# Reading the replacements in a minibinder designed against a nucleoside deaminase

The target was a nucleoside deaminase from Micromonospora.

Target sequence: MLVDAEGVVLIEDHNTVVSEADITAHPELKLARWAARELPAEKAAGTTMFTSCQPCPMCATAIDRSGLGRVVYALSSEQFEEVKPATPPLPLVRYEGPALFDEARQPIDDYY

Starting binder sequence: MTGKESLLYLLESGRDNPELALSNVLIVLAVLKSEEEAGYEYSEFNFSDDDLDEIYDELYKIEDKYGFDVDELYDGDYSKYYNYFYYYFQ

Structure prediction before any mutation:
Amino acid sequence: MLVDAEGVVLIEDHNTVVSEADITAHPELKLARWAARELPAEKAAGTTMFTSCQPCPMCATAIDRSGLGRVVYALSSEQFEEVKPATPPLPLVRYEGPALFDEARQPIDDYY
Amino acid sequence: MTGKESLLYLLESGRDNPELALSNVLIVLAVLKSEEEAGYEYSEFNFSDDDLDEIYDELYKIEDKYGFDVDELYDGDYSKYYNYFYYYFQ
């Protein structure tokens, strides 16, 4: 839920990860995207996001880029870790690169 | 819409889905707790006592429907509700 500096609710949203089969369908991400599109920077800086849970790292990055001034959440990630059963870690993603660095550097090195 | 009307609309919009209802309850409690910490006289919403009574009446209706403990949730004890938060922390 986004609320401007005058207490006007601008928009609300909810988690649709399961219903949309979209692992990115977090309300915080959708709201951050909306704020980035629809709000002037000054209005975004005075706008608060109220949410049920602490934003995940994906959503937090989007919020940082949105210009929103404040996030308030009921449940922290730490509080959730205290109550959840142990779960297996996600598989690590291998990141490989730079792949084109030598090609991209060739003109620069010649230039110097 | 006013701040009260928006919170009441939020609570109604998800009332028939227990996961959604809990999420909306938590959002409303986050608002109320933030307003209490700022002092209602300096708050963004400027809720009256009658506004707060209406909001809590809706919160307690959802409590009666699903057995959520609104006072426990307001105090930040989420231990009974793990199964509702599973998808938020994946």

All structures and outcomes described here were computed, and none was measured in an experiment.

## Trial 1

Replacing binder Y with F at position 78 made no appreciable predicted difference, so the starting design remained the reference, the best design so far. Y78 had hydrogen-bonded to the target's A74 backbone and lain against A74, L75 and Q79. Lacking the hydroxyl, F78 kept only L75 and Q79, which suggested the bond was dispensable.

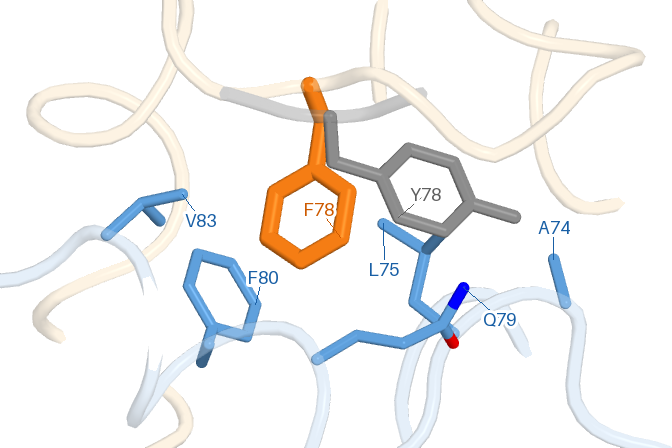
Y to F at position 78 near target A74, L75 and Q79, with the old side chain gray, the new one orange and target residues blue. The close-ups each come from a single predicted structure, whose polar contacts are dashed; the discussion ignores those that don't recur across predictions.

## Trial 2

Four replacements, L to R at position 26, G to D at 76, S to N at 79 and F to I at 89, were predicted to be severely damaging. No reliable binding arrangement emerged. Binder L26 had rested on target S52 and A74, and F89 on target C53, L75 and F80, while the other two were peripheral. Putting a charge into the former contact may have been costly, but no replacement was isolated.

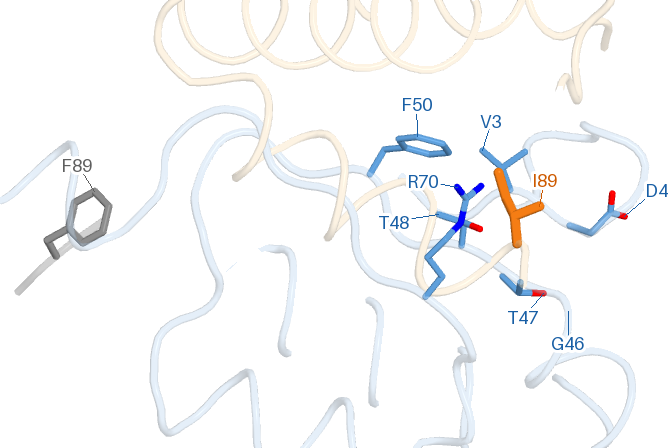
F to I at position 89, with the variant overlaid on the earlier pose and target T48, F50 and R70 drawn.

## Trial 3

S to A at position 34 with E to L at 44 outperformed the reference in silico by a wide margin. Binder S34 had hydrogen-bonded to target R70, while E44 had formed a salt bridge with R70 and a hydrogen bond with T48. Now A34 grazed target F50 and V72, and L44 settled against V3, A5 and F50, which binder F45 no longer reached.

Covering this nonpolar patch was plausibly worth more than the polar links, which compete with water. The credit belonged to the pair, and both were carried forward.

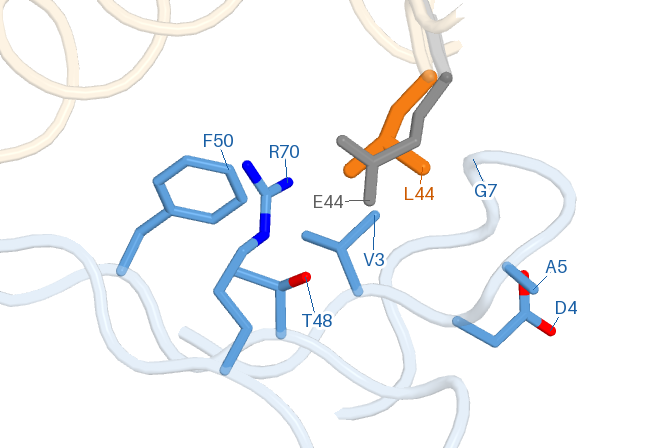
E to L at position 44 among target V3, A5, T48, F50 and R70.

## Trial 4

The calculation was indifferent to Y to F at position 82, and the reference stood. The binder's ring kept target V83, K84 and P85 and added F80. Here too, the hydroxyl seemed to contribute little.

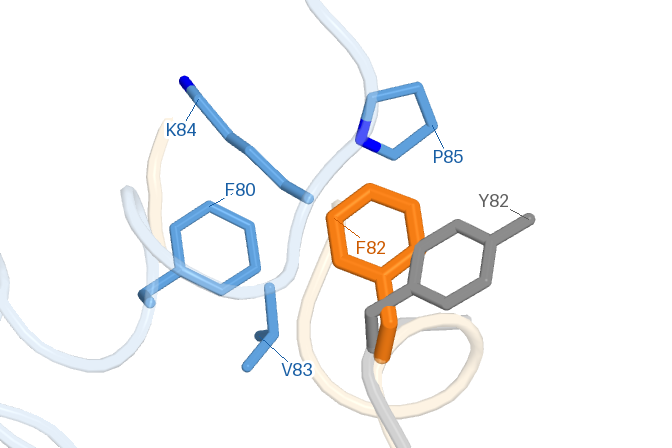
Y to F at position 82 beside target F80, V83, K84 and P85.

## Trial 5

L to Y at position 7, F to Y at 45, Y to T at 78 and F to Y at 89 together had a strongly negative predicted effect. The new tyrosines retained their predecessors' target partners. The short T78, however, held only target L75, giving up A74 and Q79, and binder L44 lost target F50. Thinner packing could have explained the drop, as could hydroxyls added to nonpolar contacts.

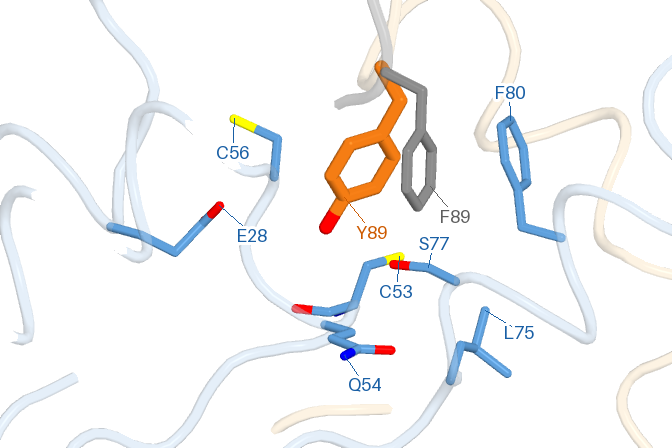
F to Y at position 89 near target C53, L75 and F80.

## Trial 6

L to D at position 20 was predicted to be tolerated, with no gain to carry forward. In a binder loop, L20 had leaned on target H14, whereas D20 only brushed H14 and N15. Accepting a charge and a looser contact suggested that this position bore little load.

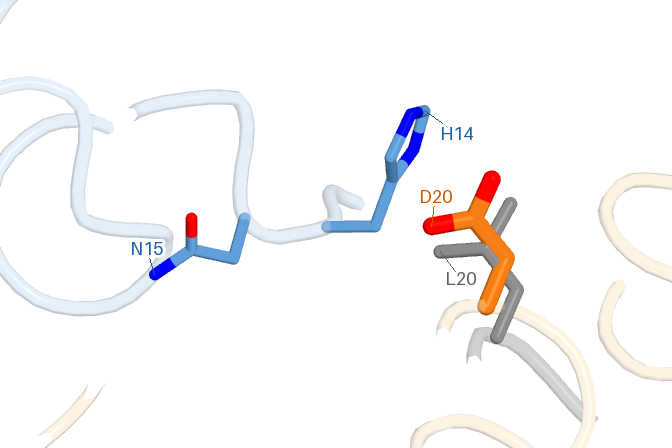
L to D at position 20 next to target H14 and N15.

## Trial 7

The calculation heavily disfavored S to Q at position 6, L to E at 7, S to R at 23 and Y to I at 82. The binder shifted on the target. Q6 still met target V9, but E7 scarcely reached M1, and binder I27 lost M1 as well. R23 gave up the hydrogen bond to target S52, and I82 touched F80 and V83 but no longer K84 or P85. The damage may have been spread across these sites.

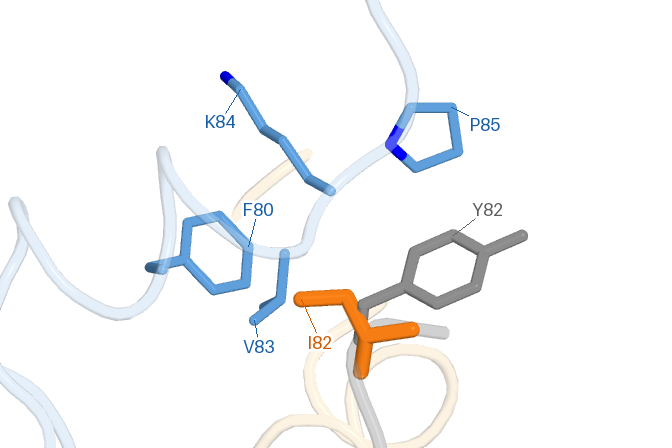
Y to I at position 82 with target F80, V83, K84 and P85.

## Trial 8

S to I at position 6, L to Y at 10, F to I at 45 and Y to N at 87 were expected to hurt badly. The model could not place this binder with confidence. Previously S6 had met target V9, L10 had met E12, F45 had covered V3 and G7, and Y87 had been marginal. Without trustworthy new contacts, the cause remained open.

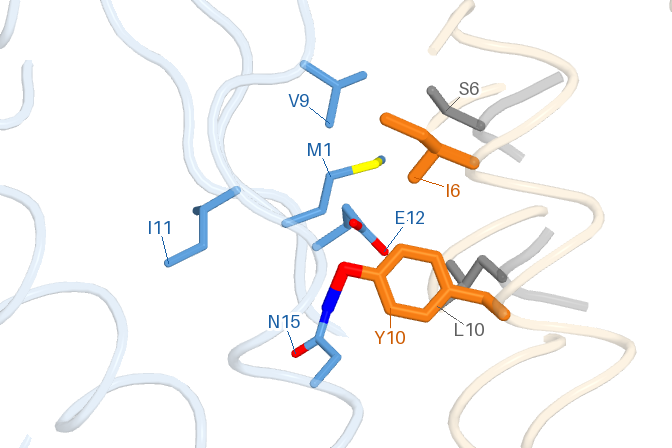
L to Y at position 10 and S to I at 6, near target M1, V9 and E12.

## Trial 9

With L to K at position 44, the design underperformed in silico. The binder's leucine had covered target V3, A5 and F50, while lysine lost that packing and brought a positive charge close to target R70. This lone replacement showed that position 44 mattered, probably through both nonpolar contact and charge.

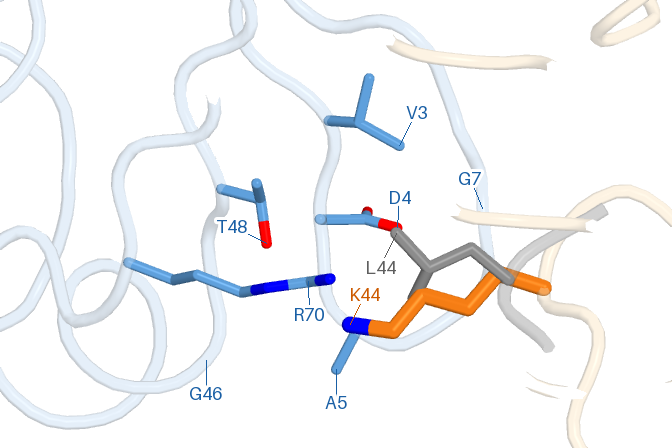
L to K at position 44 near target V3, A5 and R70.

## Trial 10

Y to P at position 87 and F to M at 89 had a neutral predicted effect and were not kept. Binder Y87 had only skimmed target V18 and H26, so little was lost when proline made no lasting contact. M89 touched target C53 and F80 just as F89 had, suggesting that a flexible nonpolar chain could stand in for the ring.

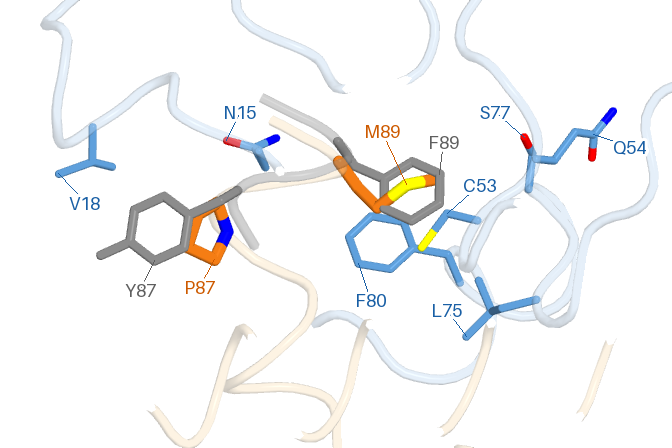
F to M at position 89 and Y to P at 87, with target V18, C53 and F80.

## Trial 11

L to I at position 20 with F to Y at 85 was predicted to be tolerated, leaving the reference unchanged. Binder I20 traded packing on target H14 for a faint touch of N15. Y85 kept target C53 and L75 but lost F80. Neither position appeared to demand an exact fit.

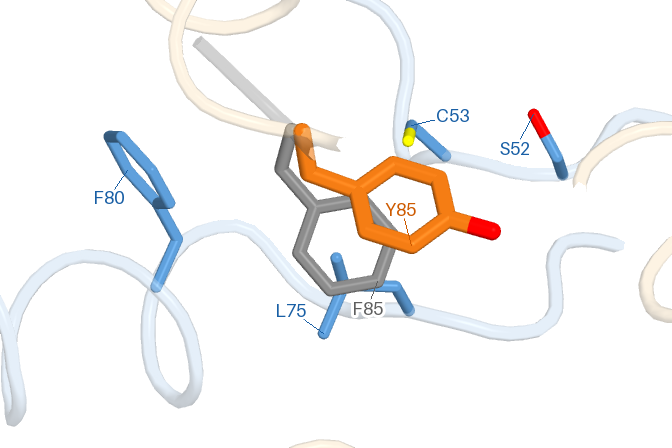
F to Y at position 85 near target C53, L75 and F80.

## Trial 12

The calculation favored S to K at position 13, S to H at 23, I to K at 27 and F to I at 85, and all four entered the reference. On the binder's second helix, I27 had lain against target M1, F50, T51 and S52. K27 kept T51 and S52 while forming a salt bridge with E12 and a hydrogen bond to the D13 backbone. Lysine suited such a spot, having a carbon chain for packing and a charged tip for an acidic loop.

Binder H23 preserved the hydrogen bond to target S52 and added packing there. I85 retained only target F80, and position 13 stayed out of steady contact. Positions 23 and 27 offered the likeliest explanation, though neither was tested alone.

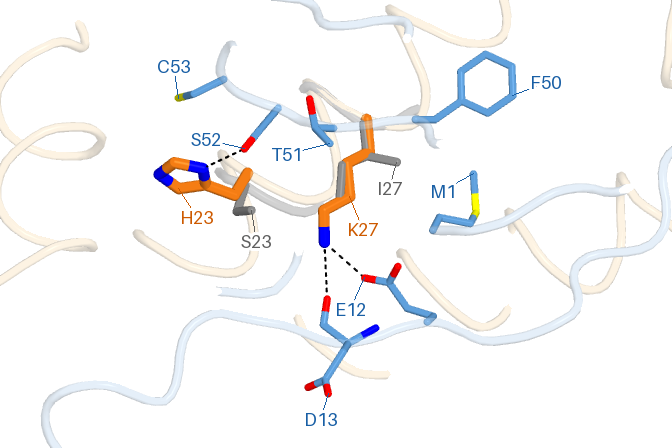
I to K at position 27 and S to H at 23, facing target E12, D13, T51 and S52.

## Trial 13

A to G at position 30 with L to Y at 44 was predicted to be highly damaging. Binder A30 had sat against target A74, but G30 merely grazed F50 and V72, and glycine tends to destabilize helices. Y44 touched target D4 and A5 while losing F50. Either a weakened helix or a poorly fitting ring could have been responsible.

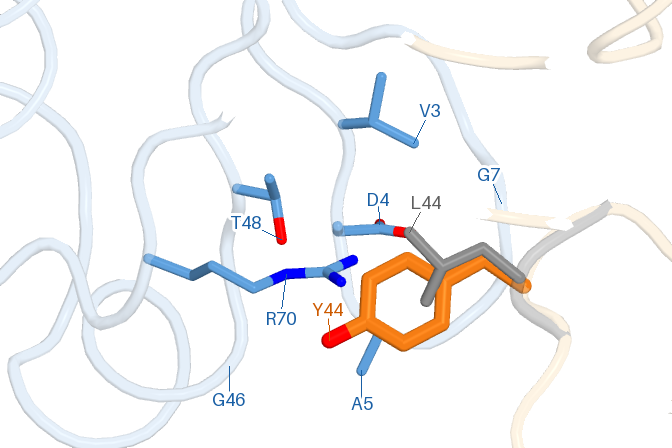
L to Y at position 44 near target D4, A5 and R70.

## Trial 14

V to A at position 31 was expected to hurt. Both versions of this binder helix residue touched target F50, so a change of partners did not explain it. Alanine presumably covered less of the aromatic ring than valine had.

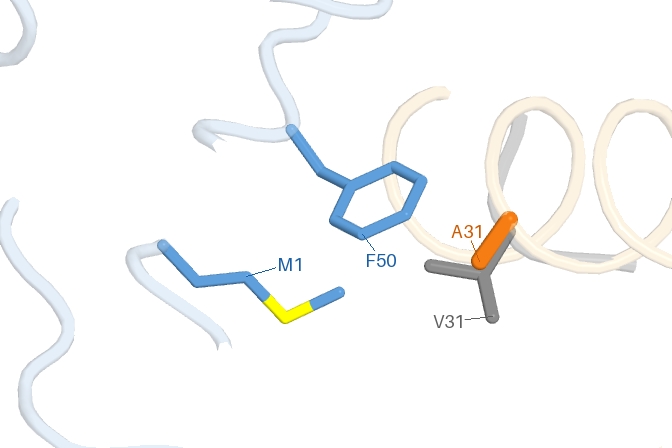
V to A at position 31 beside target M1 and F50.

## Trial 15

H to S at position 23, K to I at 27, L to E at 44 and I to F at 85 restored starting residues and greatly underperformed in silico. Binder S23 hardly met target S52, and I27 exchanged the polar links to E12 and D13 for packing on M1 and F50. E44 regained target T48 and R70 and added a backbone hydrogen bond to G7, but lost A5 and F50.

Broader packing by binder F85 and a new salt bridge from binder K13 to target E12 did not compensate. A34 was still present, so it was not enough to sustain the earlier gains.

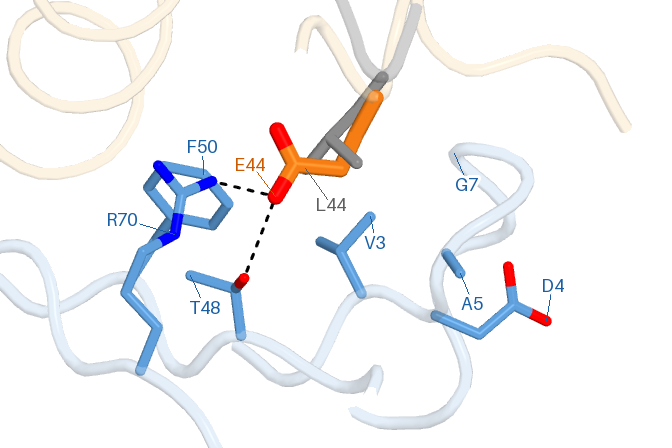
L to E at position 44 among target G7, T48, F50 and R70.

## Trial 16

For L to A at position 10 and N to K at 24, the predicted effect was negligible, and neither was retained. Binder A10 lost target E12, K24 hydrogen-bonded to target N15, and the binder moved. Its S6 gained a hydrogen bond to target E12, and its K27 swapped the D13 backbone bond for a salt bridge with that residue. Packing on target H14 and S52 decreased, so gains and losses apparently cancelled.

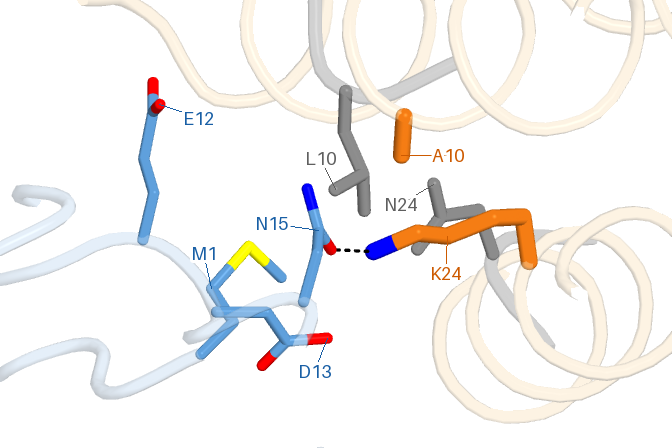
N to K at position 24 and L to A at 10, near target E12, D13 and N15.

## Trial 17

S to F at position 6, K to I at 27, A to E at 38 and L to I at 44 were strongly disfavored by the calculation. Binder F6 spread onto target M1 and E12, I44 added target V3 and G7, and E38 made no steady contact. Yet I27 lost the polar links to target E12 and D13, and binder H23 stopped packing on S52.

As in trial 15, binder K13 picked up target E12 without rescuing the design. This hinted that K27 mattered, although position 44 changed both times too.

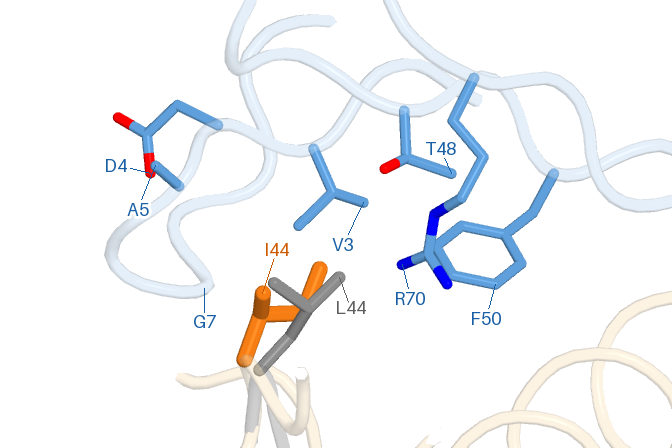
L to I at position 44 against target V3, A5, G7 and F50.

## Trial 18

The predicted effect of K to E at position 27, A to Q at 30, V to R at 31 and I to V at 85 was sharply negative. No dependable complex was obtained. Judging from the reference, binder E27 would have faced the like-charged target E12, while Q30 and R31 would have put long polar chains against target A74 and F50. These remained untested explanations.

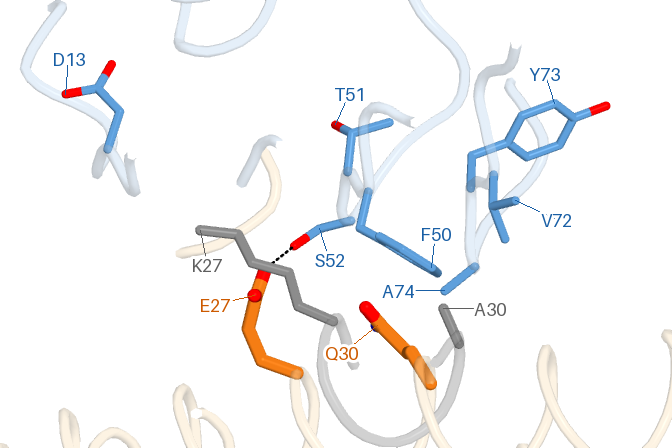
K to E at position 27 and A to Q at 30, with target D13, F50, S52 and A74.

## Trial 19

D to N at position 75 was predicted to be advantageous and was carried forward. Neither residue, on the binder's fourth helix, touched the target steadily. Elsewhere, binder G76 and Y86 gained backbone hydrogen bonds to target Q79 and K84, respectively, and I85 reached target V83, while A30 lost target A74. The effect looked indirect: removing a negative charge may have let this acidic stretch of the binder settle differently.

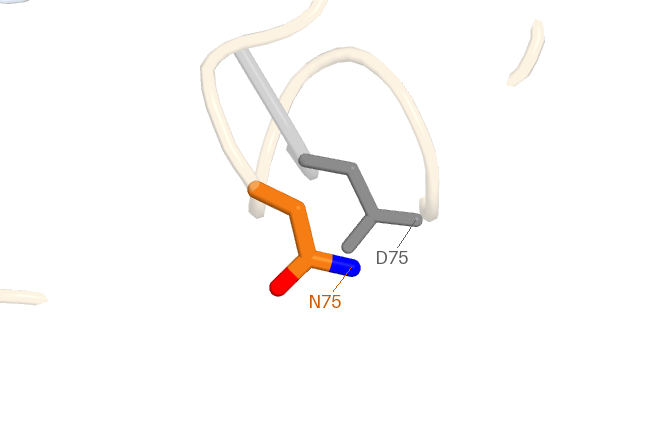
D to N at position 75, with no target residue close enough to be drawn.

## The final design and what the target wants

The best design combined the replacements from trials 3, 12 and 19. It far outperformed the start in silico, with a confidently modelled interface.

Final binder sequence: MTGKESLLYLLEKGRDNPELALHNVLKVLAVLKAEEEAGYEYSLFNFSDDDLDEIYDELYKIEDKYGFDVDELYNGDYSKYYNYIYYYFQ

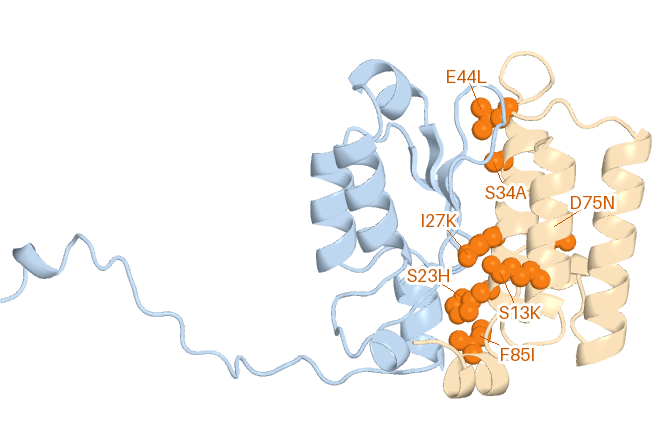
The whole final complex, with the target pale blue, the binder pale orange and side chains that differ from the start as orange spheres.

The predictions favored nonpolar cover for the target's V3, A5 and F50, supplied by binder V31, L44 and F45. Single replacements gave the firmest evidence: alanine at 31 and lysine at 44 were both disfavored. Leucine was the best-supported choice at 44, since glutamate, tyrosine and isoleucine appeared only in poorer combinations.

Near target E12, D13 and S52, the predictions favored side chains that both packed and made polar bonds, namely K27 and H23, though that evidence came from grouped replacements. Along target L75 to V83, they accepted either tyrosine or phenylalanine at binder positions 78 and 82, and preferred neutral asparagine to aspartate at nearby 75. Binder positions 20, 85 and 87 allowed more variety, and 89 accepted methionine.

The things to avoid, by these predictions, were a positive charge beside target R70 and a smaller side chain over target F50. With less certainty, they also argued against losing the lysine at 27 or placing charges at the binder's nonpolar positions 7, 26 and 31.